Side-chain swaps in a nanobody against a helix-hairpin-helix protein

The target, a helix-hairpin-helix DNA-binding motif class 1 domain-containing protein from an Acidobacteriota bacterium (possibly one domain of it): MDNLSIARLFANIGDLLELKGENTFKIRAYRAAADIIGHASEPFAELNTEELLAIPGIGKAIAEKIREIAETGRLTFHQKLLGEFPTTILDLLHLQGVGPKTVALLYQGLGLGSIDELEIAATEGRLSSLPGLGPKKEQLILTAVARHRQGEGRPLRRTAT

The starting binder, a 117-residue nanobody: QVQLQESGGGLVQAGGSLRLSCKASGITVSNALMTWYRQAPGKERELVALIYTFGNTNTVDSVKGRFTISRDNVQNTVYLEMNNLKPEDTAVYYCNAVVPGRGGNYWGQGTQVTVSS

In silico complex, binder last:
């Protein structure tokens, strides 16, 4: 698994932990790890534990997770965390202009776990009942859904052209 | 029938404290997105703080560090602890519940908070 894929995995962990209401220091640790790995030139999957721990911002828990990814191609912690949500929750997290706090409102307030459910709810005007989401923001979310369906959105996992 | 009843408002001097309560019936507060709003005379209603179903909270910057939202699942009640109150905090405070899916959007009648200088 290349550095960009590892970084995306840790960024996704940070976002899912935010949806769960986890400790902000824990969330920031995963997001910082994603940033470090995503800007690194050395392949992190090839580094041993001692080499990983020498990197500022990479603690024991993160290093162990990087080693699991390198050895198995997946991370049990991430798979268990995803299992707490609909499989489509990442589609919501990747909508352009829609951050994890907004996804938390959509999911926890209205139970929306997919783009299809979000579109239906927004079309019916139900998002404006959520704190901080007025009719204007609701229309912006509909625009973001339309862009996503047309492939013009550029979420965290952009395809380079 | 879903009902939200706010209490705990009143007149307080600047620098003082109040705790607002929102007692719910017909819903369980841990199964809803619970929010405090306020509306000052001549102003639009504004968000103050919210507590998610998972128990995590969010508080707007203008009251961050002074106001705390919490809930008691046994009493089925949501609280707003307001410390270091300022005259600009004077408003009617409303409790709101949004129940997931199509479970509805419910408002209390509000409680007046008046902060004298």
């Amino acid at each position: 698994m290349d550095n960009l894929s590892i970084a995306r995995l840790f960024a996704n962990i940070g976002d899912l932990l935010e949806l769960k209401g986890e400790n902000t220091f824990k969330i920031r640790a995963y997001r910082a790890a994603a940033d470090i790995i995503g800007h690194a030139s050395e392949p992190f999957a090839e580094l041993n534990t001692e080499e990983l721990l020498a990197i500022p911002g990479i603690g024991k828990a993160i290093a162990e997770k990087i080693r699991e990814i390198a050895e198995t191609g997946r991370l049990t912690f991430h798979q268990k965390l995803l299992g707490e949500f609909p499989t489509t929750i990442l589609d919501l997290l990747h909508l352009q202009g829609v951050g994890p706090k907004t996804v938390a409102l959509l999911y926890q307030g209205l139970g929306l776990g997919s783009i299809d459910e979000l579109e239906i709810a927004a079309t019916e005007g139900r998002l404006s009942s959520l704190p901080g989401l007025g009719p204007k923001k609701e229309q912006l979310i509909l625009t973001a859904v339309a862009r996503h369906r047309q492939g013009e959105g550029r979420p965290l996992r952009r395809t380079a052209t | 029938q879903v009902q939200l009843q706010e209490s705990g408002g009143g007149l307080v001097q600047a620098g003082g404290s109040l705790r607002l309560s929102c007692k719910a019936s017909g819903i369980t507060v841990s199964n809803a997105l619970m929010t405090w709003y306020r509306q000052a005379p001549g102003k639009e209603r504004e968000l103050v703080a919210l507590i998610y179903t998972f128990g995590n909270t969010n508080t707007v910057d203008s009251v961050k560090g002074r106001f705390t939202i919490s809930r008691d699942n046994v009493q089925n009640t949501v609280y707003l602890e307001m410390n270091n109150l300022k005259p600009e905090d004077t408003a009617v405070y409303y409790c709101n519940a949004v129940v997931p899916g199509r479970g509805g959007n419910y408002w209390g009648q509000g409680t007046q908070v008046t902060v004298s200088s």

The site combined a helical stretch of the target (A104 to L110), the region from S129 into the loop at P131, and a neighbouring patch at K20 and G21. The binder's CDR2 lay along the helix, its CDR3 reached toward target L110 and S129, and several of its side chains gathered around target P131. Numbering runs sequentially along each chain, without an antibody scheme, and every swap is in the binder. All structures here, and all gains, losses and ties, were computed rather than measured.

1. N58D changed a CDR2 asparagine that only grazed target K101. The variant outperformed the starting design in silico and became the current lead. D58 formed a salt bridge with K101, so the gain probably came from giving that lysine a negative partner with almost no change in size.

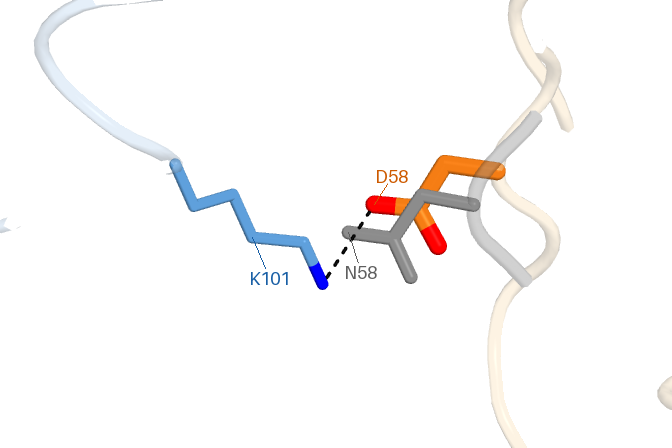
N58D beside target K101, with the old side chain gray, the new one orange and target residues blue. Dashes in these pictures mark polar contacts in a single prediction; the text counts only contacts that most of the models share.

2. L33P replaced a CDR1 leucine that rested against target G109 and P131. The modelled interaction got much weaker, and the swap was dropped. No reliable binding arrangement emerged. Proline shortens the side chain and constrains the backbone, either of which could have disturbed this contact.

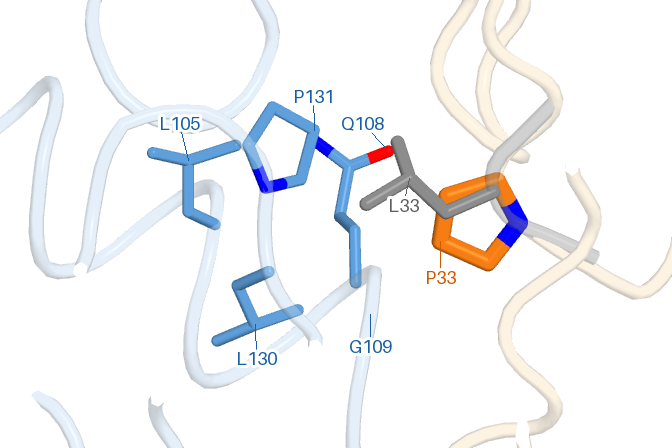
L33P laid onto the earlier design's pose, near target Q108, G109 and P131.

3. L50Q put an amide in place of a CDR2 leucine that touched target P131. This variant was far inferior by the score and was not kept. It could not be placed on the target with confidence. In this version of the interface, the leucine's nonpolar contact with the proline ring may have been an important support.

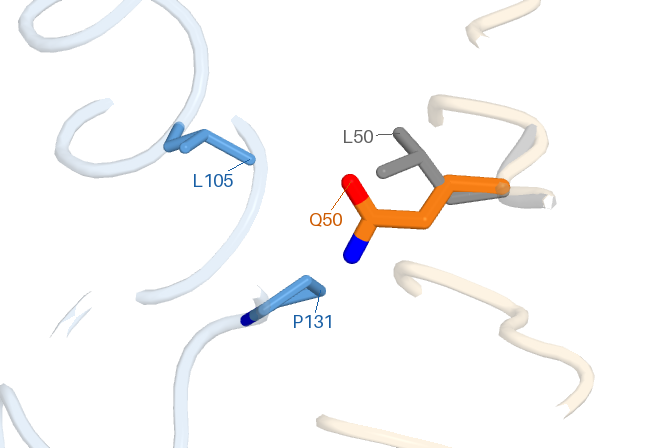
L50Q laid onto the earlier design's pose, with target L105 and P131.

4. L33I and L50G together altered two leucines that met target P131, the first also touching G109. The pair underperformed the current lead in silico and was discarded. The binder took a different pose, with I33 against target A32, D35 and I36, and G50 just brushing target R28. Losing nonpolar cover around P131 may have released the original site, though the swaps' separate effects are unknown.

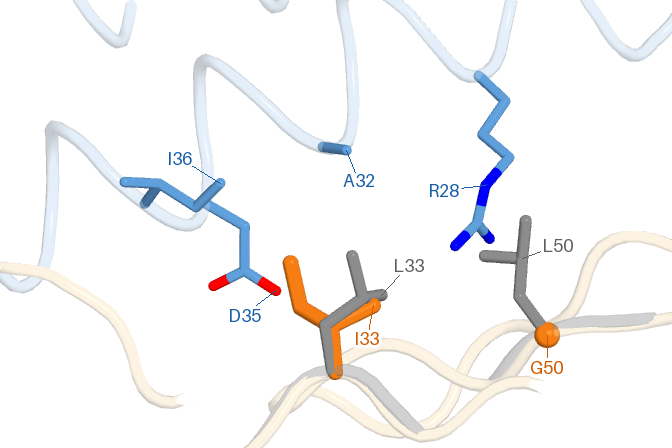
L33I and L50G, with the old binder laid onto the new pose, near target R28, A32, D35 and I36.

5. T53V changed a CDR2 threonine that hydrogen-bonded to target Q108 through both backbone and side chain. The modelled interaction got stronger, and this became the current lead, with D58 retained. V53 kept the backbone bond and leaned against Q108. Valine has nearly threonine's shape, and nonpolar contact apparently served better here than the hydroxyl had.

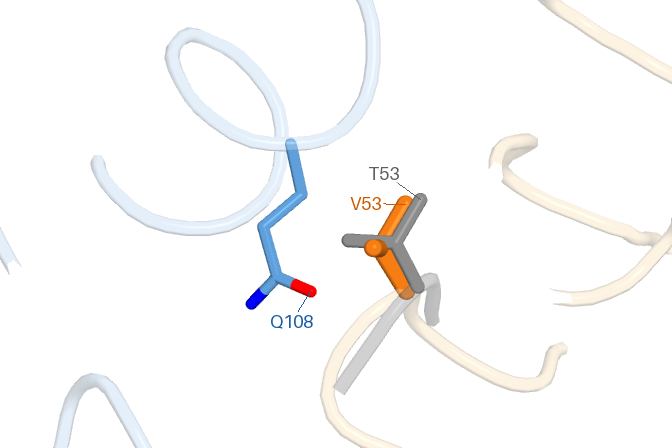
T53V next to target Q108.

6. L50Q was combined with V98F, changing the leucine on target P131 and a CDR3 valine on target G109. By the score, the result was far inferior, so the lead stood. There was no dependable pose to inspect. L50Q had already done badly alone, so this said little about the phenylalanine.

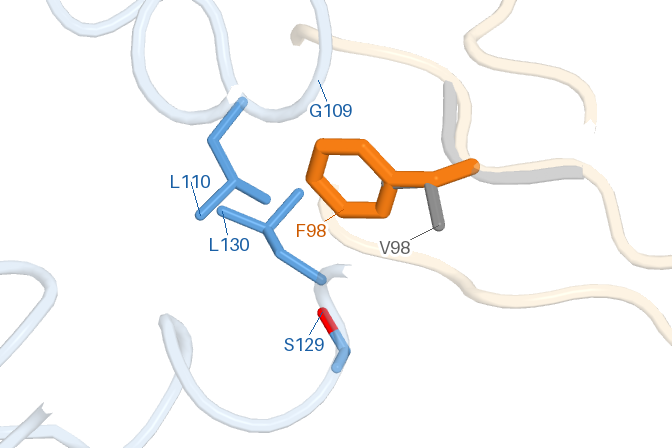
V98F laid onto the earlier design's pose, among target G109, L110, S129 and L130.

7. L33E and L50Y replaced the leucine on target G109 and P131 with an acid, and the other leucine on P131 with a large aromatic. The variant underperformed heavily in silico and was set aside. Its placement was uncertain. A charge against a nonpolar surface or crowding by the tyrosine could each have been responsible.

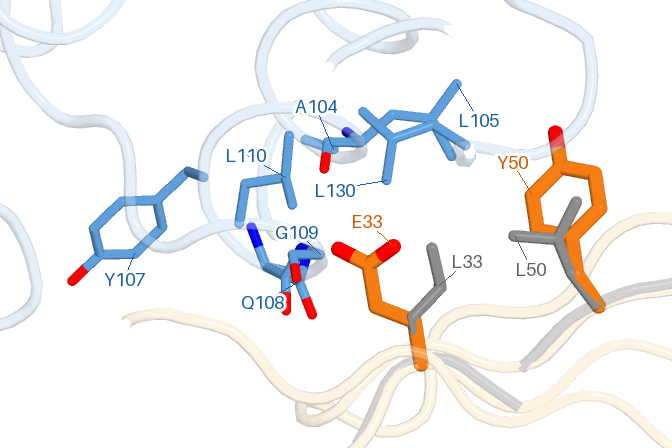
L33E and L50Y laid onto the earlier design's pose, near target L105, Q108, G109 and L130.

8. N56S shortened a CDR2 asparagine lying against target K20 and G21, while R102E reversed a CDR3 charge that paired with target E124 and sat close to target R126. The modelled interaction became far weaker, and neither swap was kept. No convincing complex was predicted. The glutamate might have been repelled by E124 despite suiting R126, but the shorter serine could also have been the cause.

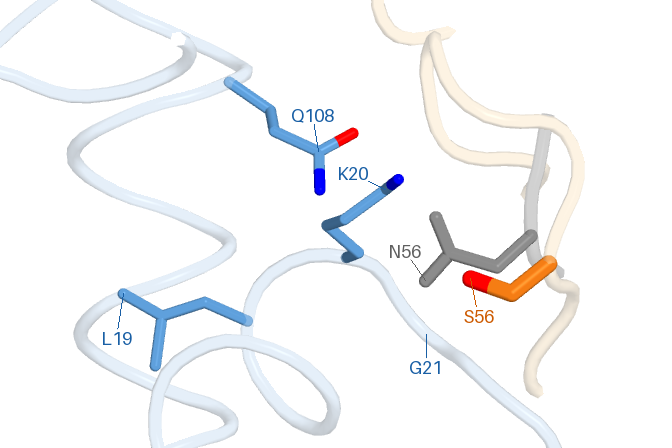
N56S near target L19, K20, G21 and Q108.

9. N56Y and V98I enlarged the asparagine on target K20 and G21 and the valine on target G109. This pair was far inferior to the current lead by the score and went no further. The binding mode was unresolved. Both positions faced glycines, where the target backbone is close, so added bulk may have been hard to fit in this background.

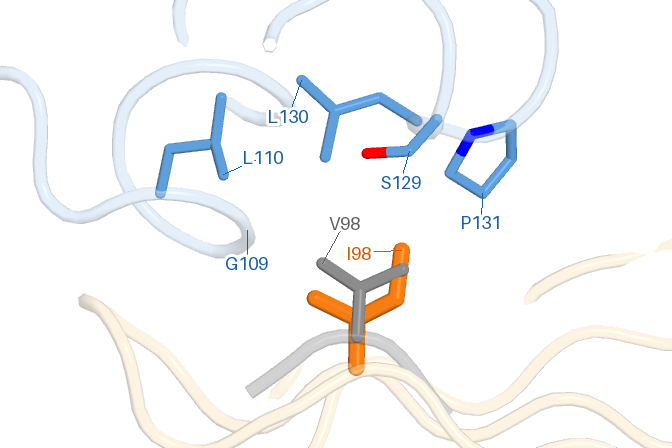
V98I beside target G109, L110, L130 and P131.

10. L50I shifted the branch point of the leucine on target P131, and N105F made an aromatic of the CDR3 asparagine on target S129. In silico, the variant underperformed, leaving the lead unchanged. I50 still touched P131 and F105 still touched S129, so the contacts did not explain the loss.

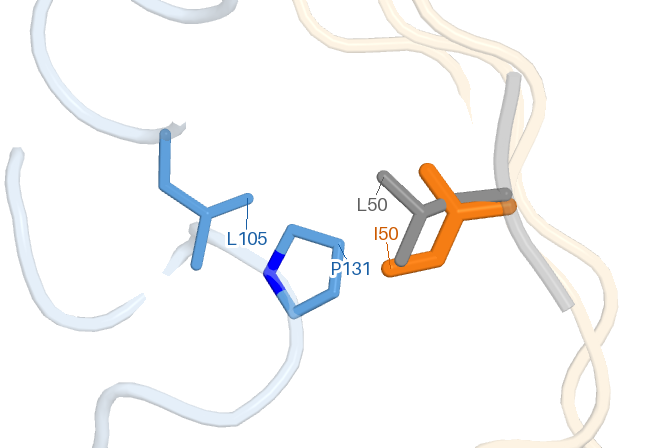
L50I with target L105 and P131.

11. V98F alone enlarged the valine resting on target G109. The modelled interaction weakened sharply, and the variant was rejected. It gave no trustworthy pose, suggesting that the ring did not fit with the rest of the interface as it then stood.

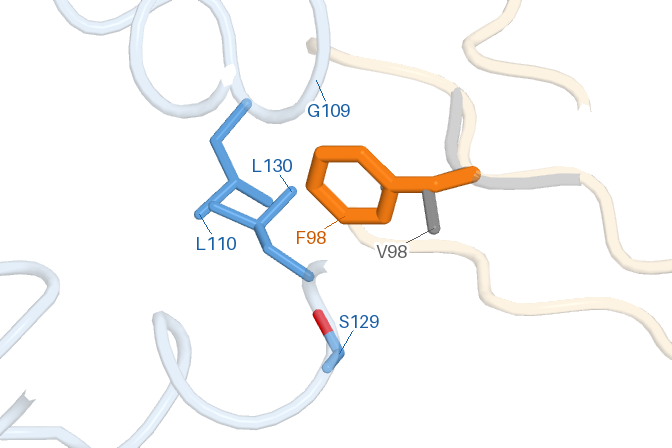
V98F laid onto the earlier design's pose, with target G109, L110, S129 and L130.

12. Y52F removed the hydroxyl from a CDR2 tyrosine lying across target A104, L105 and Q108, and N56L made the residue on target K20 and G21 nonpolar. The combination was far inferior by the score and was abandoned. The binder had no well-defined position. Each swap removed hydrogen-bonding groups, but which loss mattered, if either, was unclear.

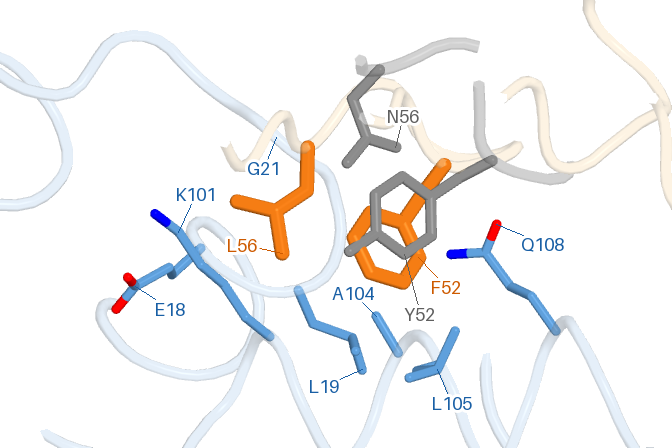
Y52F and N56L near target E18, G21, A104, L105 and Q108.

13. L50Q was tried alone again, now with V53 present, replacing the leucine on target P131. It underperformed the current lead by a wide margin in silico and was not adopted. Again the pose was unreliable, so the valine had evidently not made the leucine dispensable.

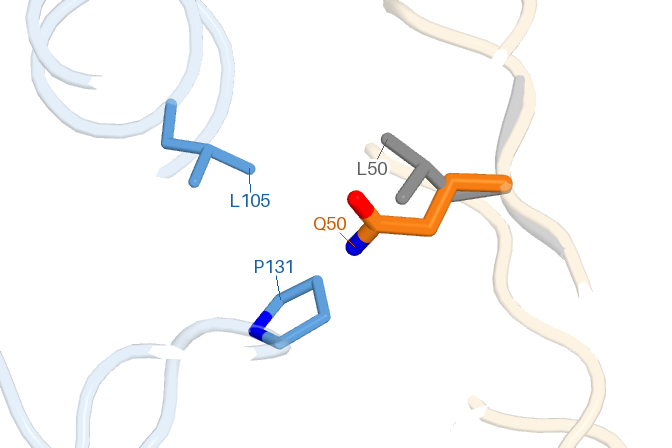
L50Q laid onto the earlier design's pose, beside target L105 and P131.

14. Y52L trimmed the tyrosine on target A104, L105 and Q108, while V98F enlarged the valine on target G109. The variant was superior by the score and became the current lead, carrying D58 and V53 with it. L52 kept the same three partners, and F98 reached target G109, S129 and L130. Binder N56 gained hydrogen bonds to target Q108 and the E18 backbone, and binder L33 also met Q108. Binder L50, V53 and F54 lost close packing with target P131, Q108 and F85, respectively. Since V98F alone had done badly on the same lead, the smaller residue at 52 probably let the binder settle in a way that accommodated the ring. Y52L was never tested alone.

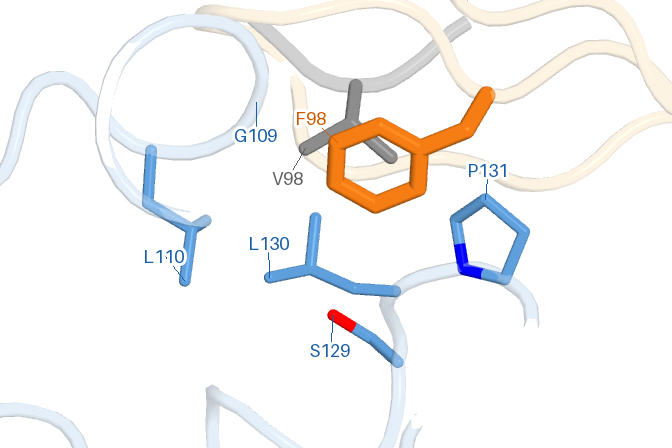
V98F among target G109, L110, S129, L130 and P131.

15. F98I replaced the ring that touched target G109, S129 and L130. The modelled interaction was about as strong as before, and F98 stayed. I98 contacted only L130, but binder Y37 and L50 picked up target P131, and binder R102 paired with target E124. Meanwhile binder L33 lost target Q108, and D58 packed less closely with target K101. These shifts seemingly balanced out, so an aromatic was not essential at 98.

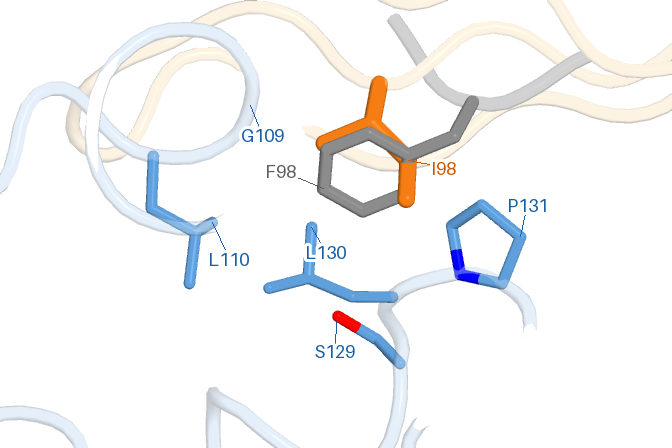
F98I with target G109, S129, L130 and P131.

16. L52F put a ring back on target A104, L105 and Q108, and D58S removed the acid paired with target K101. The variant was inferior by the score and was dropped. F52 kept those helix contacts, but S58 hardly reached K101. Binder L33 lost target Q108 and G109, although L50 and F98 gained target P131 and binder K64 no longer sat near the like charge of K101. The missing salt bridge was a plausible cause, consistent with the first variant, but the larger residue at 52 may have contributed.

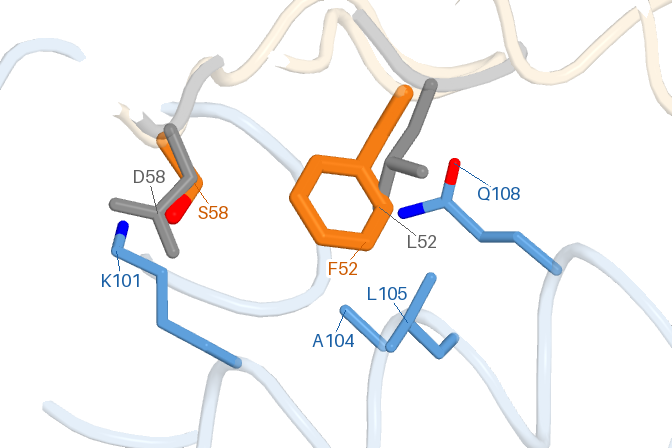
L52F and D58S near target K101, A104, L105 and Q108.

17. L50Q changed a leucine that by now only skimmed target P131, and P100A changed a CDR3 proline in marginal contact with target Q108 and G109. The pair outperformed the current lead in silico, and both were kept. Q50 hydrogen-bonded to the P131 backbone, while A100 remained peripheral. Binder F98 gained P131 as binder L33 and L47 lost it, and binder G101 made a backbone-to-backbone hydrogen bond with target G109. With little leucine packing left to lose, glutamine may finally have been affordable at 50, and alanine may have relaxed CDR3. Neither swap was isolated in this background.

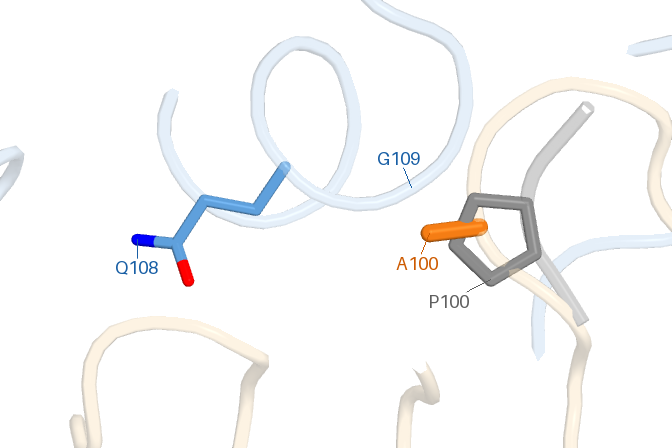
P100A beside target Q108 and G109.

That variant was the best overall and far superior to the start by the score, with a confidently predicted interface. It carried L50Q, Y52L, T53V, N58D, V98F and P100A.

The final sequence: QVQLQESGGGLVQAGGSLRLSCKASGITVSNALMTWYRQAPGKERELVAQILVFGNTDTVDSVKGRFTISRDNVQNTVYLEMNNLKPEDTAVYYCNAFVAGRGGNYWGQGTQVTVSS

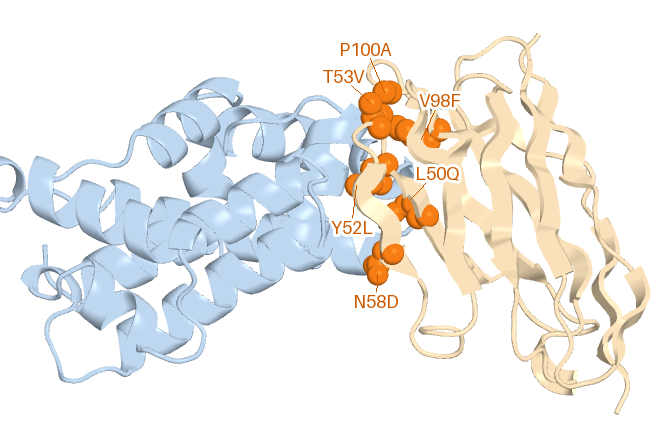
The whole final complex, with the target pale blue, the binder pale orange and side chains that differ from the start as orange spheres.

The predictions favored a binder built around target Q108 and G109, with further anchors at K101 and P131. Along the helix, they favored leucine at binder 52 on target A104 and L105, valine at 53, and backbone hydrogen bonds from 53 and 54 to target Q108. Binder F54 covered target K20 and Y107, and aspartate at 58 supplied a partner for target K101. Asparagine at binder 56 bridged target E18 and Q108. Every variant that replaced it did badly, though each carried a second swap.

On the other side, the predictions favored keeping leucine at binder 33 and placing a sizeable hydrophobic residue at 98, with phenylalanine spanning target G109 to P131 and isoleucine comparable when tested alongside L52. Binder T35 also touched target P131, while Q50, G101 and N105 bonded to the target backbone at P131, G109 and S129.

The predictions argued against proline at binder 33, against bulk at 98 while tyrosine remained at 52, and against replacing L50 while it still rested on target P131. Glutamine at 50 was favored only in the company of L52, F98 and A100, so a swap that fared poorly in one background could be worth retesting once the interface had shifted.